Student: What is the starting design, and how does it sit on its target?

The target, an HTH arsR-type domain-containing protein from Planctomycetes bacterium DG_58: MKAEQVREVADVCRMLADPTRASIVAILSKGPKSVGMLCGELKLPQPTTSHHLALLRMTGVVRRQRKGKQMFYSLSREKLTPVKKFLAKLK

The starting 70-residue minibinder: MAEEILRRIRSFSPAAAEQGERLLRRQGEWSRDTVEALLEVAMFDFRRRGRREELRKARELLEEVERWPQ

Tutor: All structures here are predictions, and every outcome rests on computed interface scores rather than measurement. The binder's third helix lays A37, L38, V41 and F44 along a target helix bearing H51, A54, L55 and M58, while its D33, E36 and E40 form salt bridges with the target's R57 and R64. From the binder's second helix, Q19, L23 and Q27 meet target M58, and R26 pairs with target D11. Each design is compared with the best so far, the reference.

Student: What does E36D+A37L do?

Tutor: It is predicted to destabilize the complex greatly, and no reliable binding arrangement emerges. Binder A37 nestles against target A54, R57 and M58, where leucine may not fit, while aspartate shortens E36's reach toward target R64. Either mutation could be responsible.

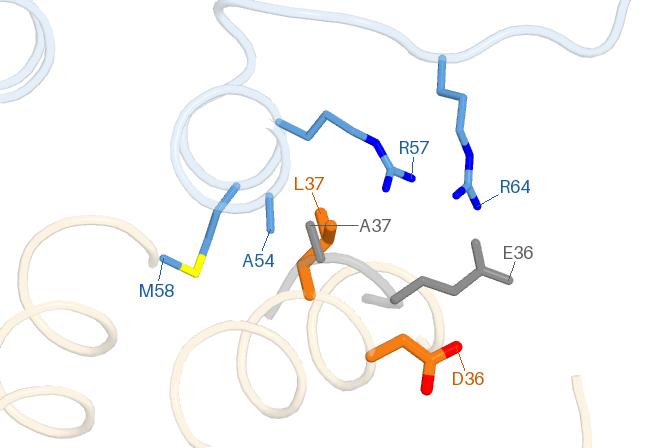
E36D+A37L near target A54, R57, M58 and R64, with old side chains gray, new ones orange and target residues blue. In every panel, a dashed line is a polar contact in that particular model; the text follows the consensus of the predictions, so the two can differ.

Student: And F44Y?

Tutor: This is a better predicted binder and becomes the reference. Both rings rest against target H51. Tyrosine's hydroxyl may suit this partly polar spot, though no new hydrogen bond appears.

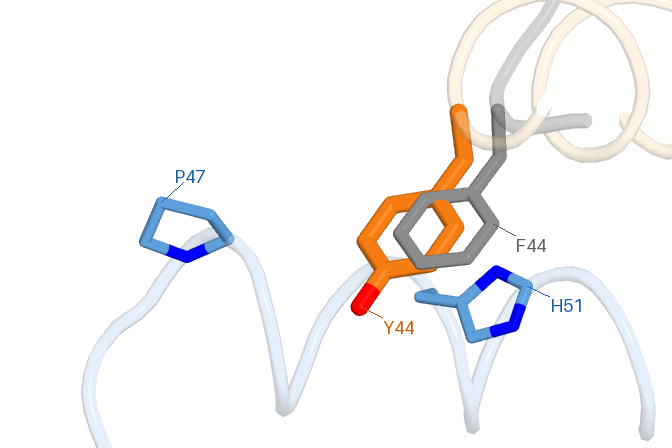
F44Y beside target P47 and H51.

Student: How does L38M compare?

Tutor: Predicted affinity is about the same, so L38 stays. Leucine lies against target M58 and methionine only grazes it, suggesting that this contact has some latitude.

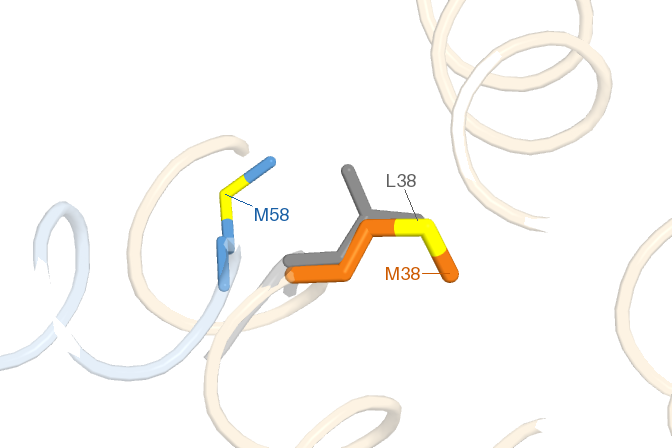
L38M beside target M58.

Student: What about V41F?

Tutor: It underperforms badly in silico. Valine fits against target A54, L55 and M58. Phenylalanine trades A54 for H51, and binder R32 ends up near the like-charged target R66. The ring probably needs more room than this site offers.

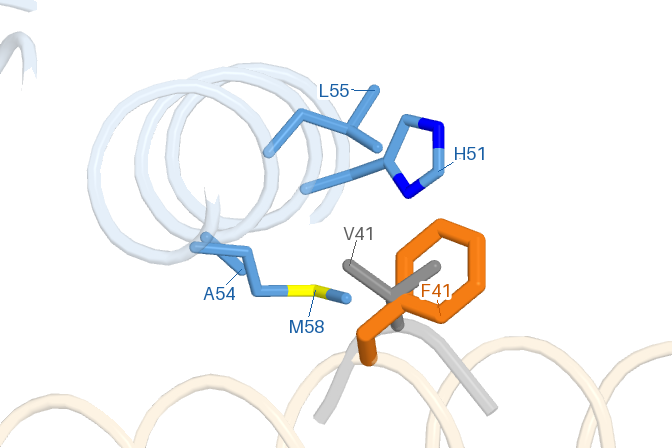
V41F with target H51, A54, L55 and M58.

Student: What happens with E40Y+V41Y?

Tutor: The design is far inferior by the score, and its placement on the target is uncertain. It removes the charge that pairs binder E40 with target R57 and R64, and again puts a ring at 41. Both mutations could hurt.

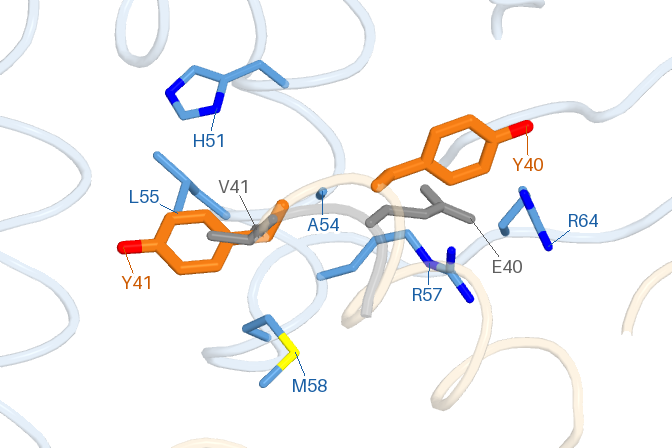
E40Y+V41Y near target A54, L55, R57 and R64.

Student: And L38K+Y44F?

Tutor: Predicted affinity is lower. Binder K38 still touches target M58, and F44 still meets target H51. Undoing the earlier tyrosine gain probably explains at least part of the drop, so the cost of lysine is unclear.

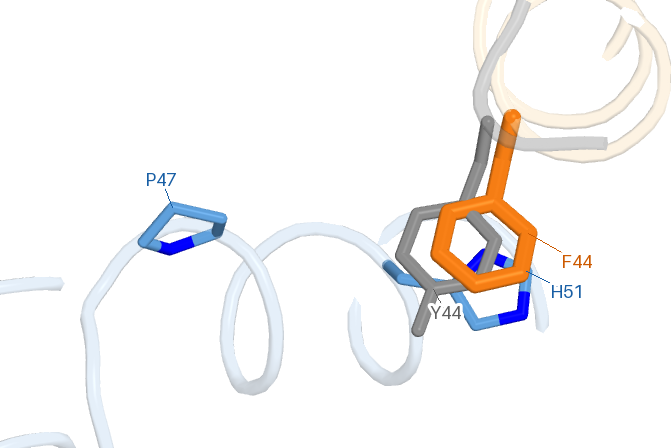
Y44F beside target P47 and H51.

Student: What does D33N change?

Tutor: It makes a poorer predicted binder. Aspartate forms salt bridges with target R57 and R64 and hydrogen-bonds to the R64 backbone. Asparagine hydrogen-bonds to R57 but loses those links. Since the two are similar in size, the negative charge seems to matter.

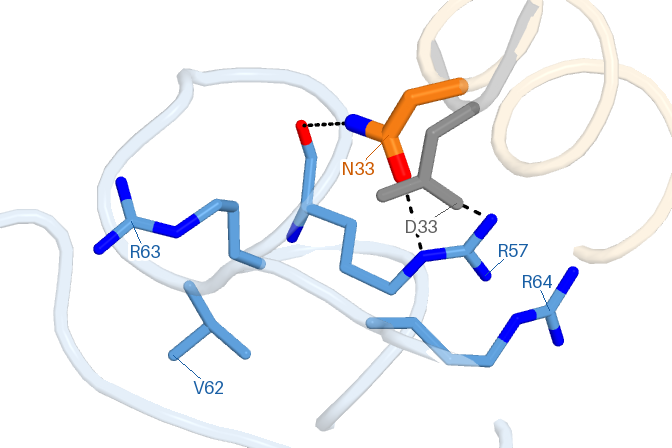
D33N with target R57, V62, R63 and R64.

Student: How does W30L fare?

Tutor: It outperforms the reference in silico and is carried forward. Neither residue at this binder loop position makes lasting contact with the target, so contacts don't explain the gain. An effect on the loop leading into the third helix is possible.

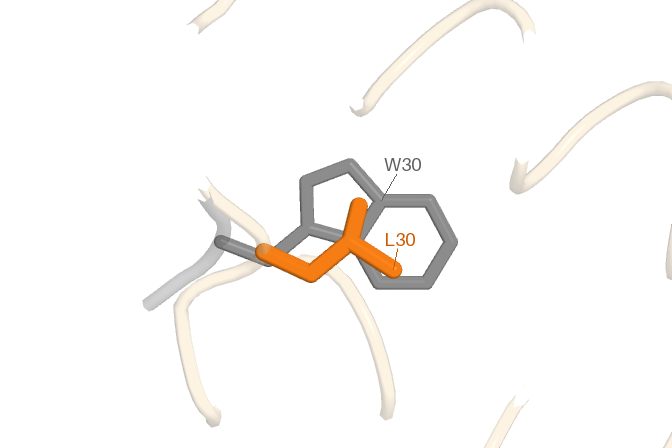
W30L, with no target residue close enough to draw.

Student: What about S13A+T34Q?

Tutor: The score is essentially level, and neither mutation is kept. Binder position 13 is off the interface. T34 only brushes target R57 and M58, whereas the longer glutamine hydrogen-bonds to the M58 backbone. Binder D33 gains a backbone bond to target R64, but Q27 loses its bond to M58 and R26 leaves target R7, so the changes may cancel.

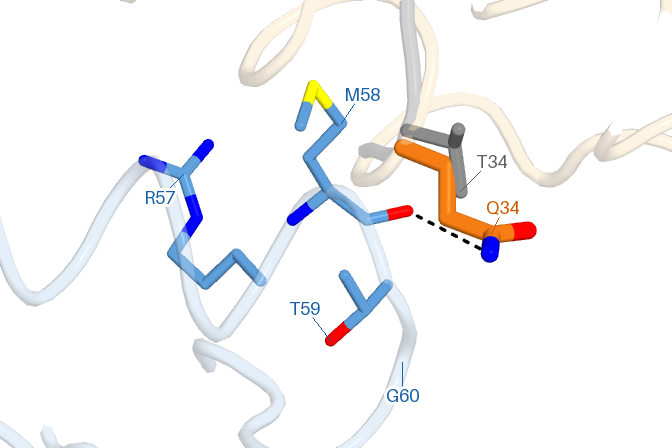
T34Q with target R57, M58, T59 and G60.

Student: And E36T+V41Y?

Tutor: Predicted affinity is much lower. Threonine replaces E36's salt bridge to target R64 with hydrogen bonds to R57 and R64, and binder E66 now pairs with R64. Tyrosine at 41 trades target A54 for H51, and binder A37 also loses A54. This resembles V41F, so the ring is a likely cause, though threonine may contribute.

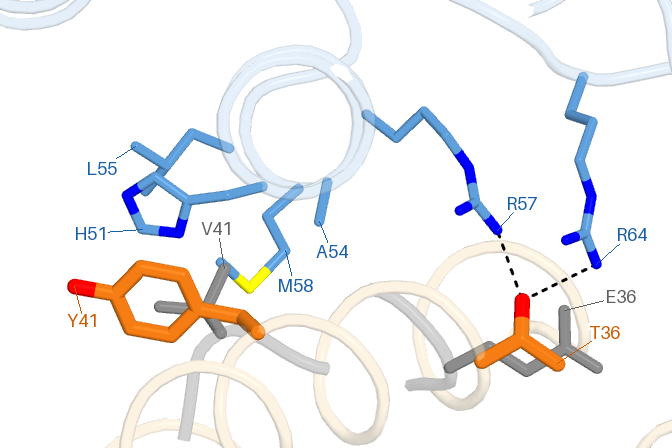
E36T+V41Y near target H51, A54, R57 and R64.

Student: What does Y44R do?

Tutor: It is predicted to destabilize the complex. Arginine keeps the contact with target H51 and even adds a hydrogen bond. Perhaps a flat ring suits histidine better, or positive charge is unwelcome on this arginine-rich face.

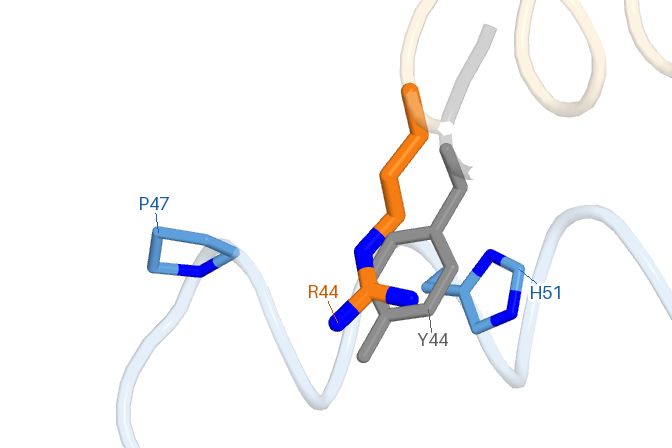
Y44R beside target P47 and H51.

Student: How about I9M+T34Q?

Tutor: This design is superior by the score, and both mutations enter the reference. Binder Q34 again bonds to the target M58 backbone, Q27 switches from that backbone to target T59's, D33 gains the R64 backbone bond, and R26 leaves target R7. Position 9, in the binder's first helix, has no stable target contact. Since T34Q gave no gain alongside S13A, it cannot take the credit alone.

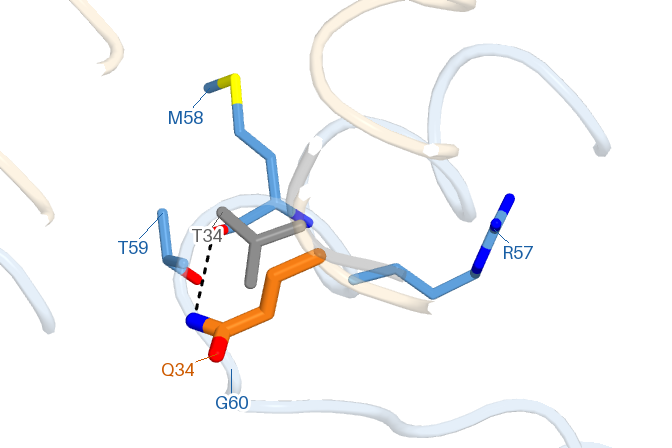
T34Q with target R57, M58, T59 and G60.

Student: And A37H?

Tutor: It is a far poorer predicted binder, with no dependable docking position. Alanine's methyl group tucks against target A54, R57 and M58. Together with the design containing A37L, this suggests there is little room for anything larger.

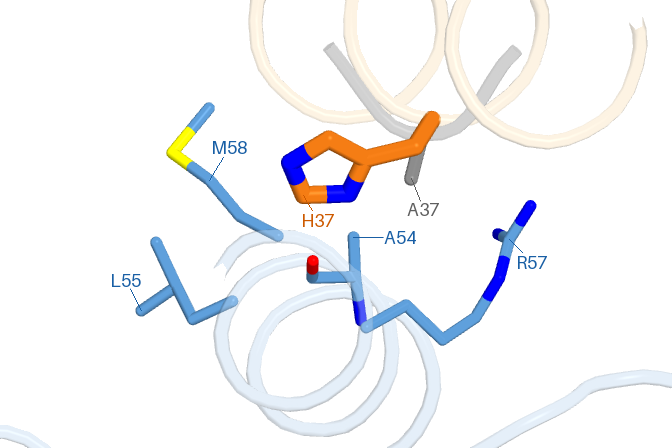
A37H with target A54, L55, R57 and M58.

Student: What comes of S11G+E66K?

Tutor: Predicted affinity hardly moves, and the reference stands. These positions, in the binder's first and fourth helices, make no persistent target contact before or after, which fits the lack of change.

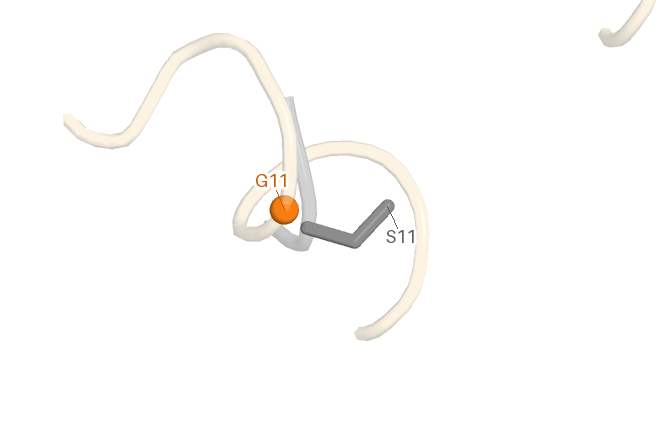
S11G, with no target residue close enough to draw.

Student: How does Q34N+E40D do?

Tutor: It underperforms by a wide margin in silico. Each mutation keeps its functional group but shortens the side chain. Binder N34 loses the bond to the target M58 backbone and only skims R57, while D40 pairs with target R57 but no longer R64. Binder L23, Q27 and A37 also lose contacts. Reach appears to matter, though the two effects cannot be separated.

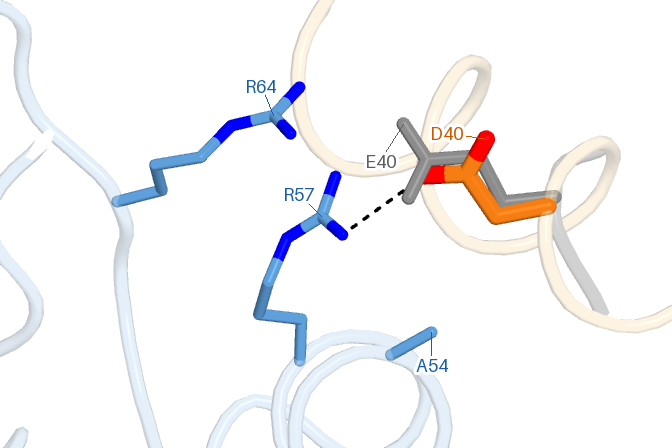
E40D with target A54, R57 and R64.

Student: And L23Q+D33Y?

Tutor: The complex is predicted to be strongly destabilized. Binder position 23 shifts from target M58 to T59, and Y33 gives up the salt bridges and backbone bond, scarcely reaching target R57. Binder Q27 loses target T59, and V41 loses M58. Given D33N, the missing charge probably contributes.

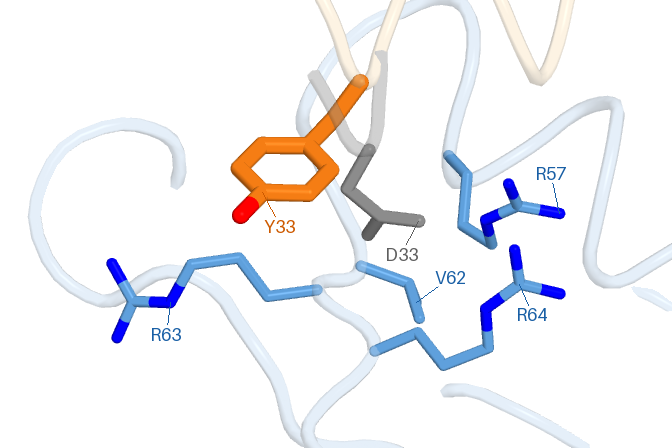
D33Y with target R57, V62, R63 and R64.

Student: What about L23I+E40M?

Tutor: It is markedly inferior by the score, and the prediction cannot settle on a binding mode. Methionine cannot replace binder E40's salt bridges to target R57 and R64. Isoleucine also changes the shape that meets target M58, so the cause may be shared.

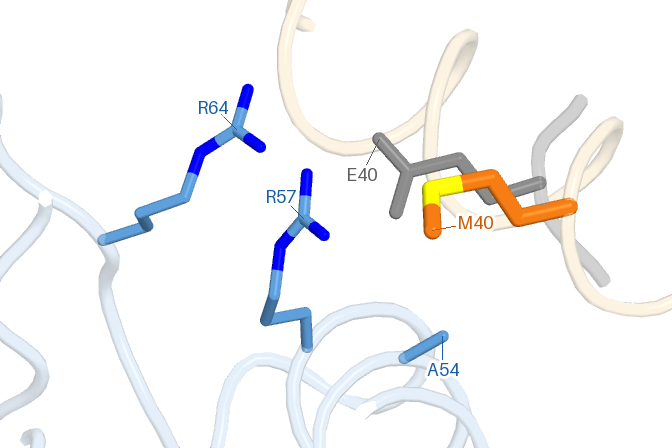
E40M with target A54, R57 and R64.

Student: And A16V+W68R?

Tutor: Predicted affinity is higher, and both mutations are kept. Neither position, 16 in the binder's second helix or 68 in its tail, holds a target contact before or after. Binder Q19 and V41 even lose touch with target M58, so the contacts leave this gain unexplained.

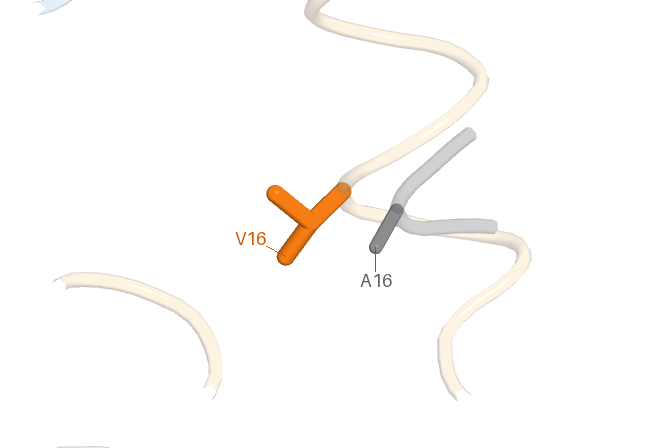
A16V, with no target residue close enough to draw.

Student: Which design is best overall?

Tutor: That one, carrying I9M+A16V+W30L+T34Q+F44Y+W68R. It is a far better predicted binder than the start, with a confidently modelled interface.

Its sequence: MAEEILRRMRSFSPAVAEQGERLLRRQGELSRDQVEALLEVAMYDFRRRGRREELRKARELLEEVERRPQ

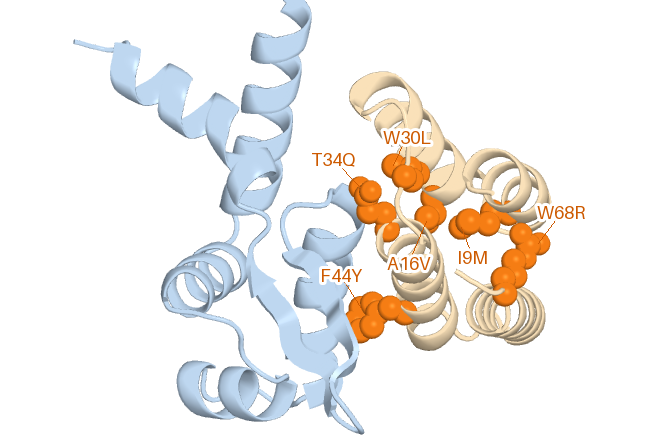
The final complex, with the target pale blue, the binder pale orange and side chains that differ from the start as orange spheres.

Student: So what does this target want from a binder?

Tutor: The predictions favor acidic side chains facing target R57 and R64: aspartate at binder position 33 and glutamates at 36 and 40, although those glutamates change only alongside other mutations. Against target A54, L55 and M58, they favor compact nonpolar residues, alanine at 37 and valine at 41. Leucine or methionine serves at 38, and tyrosine does better than phenylalanine or arginine at 44, beside target H51.

In the best design, binder L23 covers target M58 and T59, Q27 and Q34 bond to the target backbone there, and R26 pairs with target D11, though their separate contributions are unknown. Positions away from the interface can also improve the prediction, for reasons the contacts don't reveal. The predictions argue against adding bulk at 37 or 41, and against neutralizing or shortening the acids that meet the target's arginines.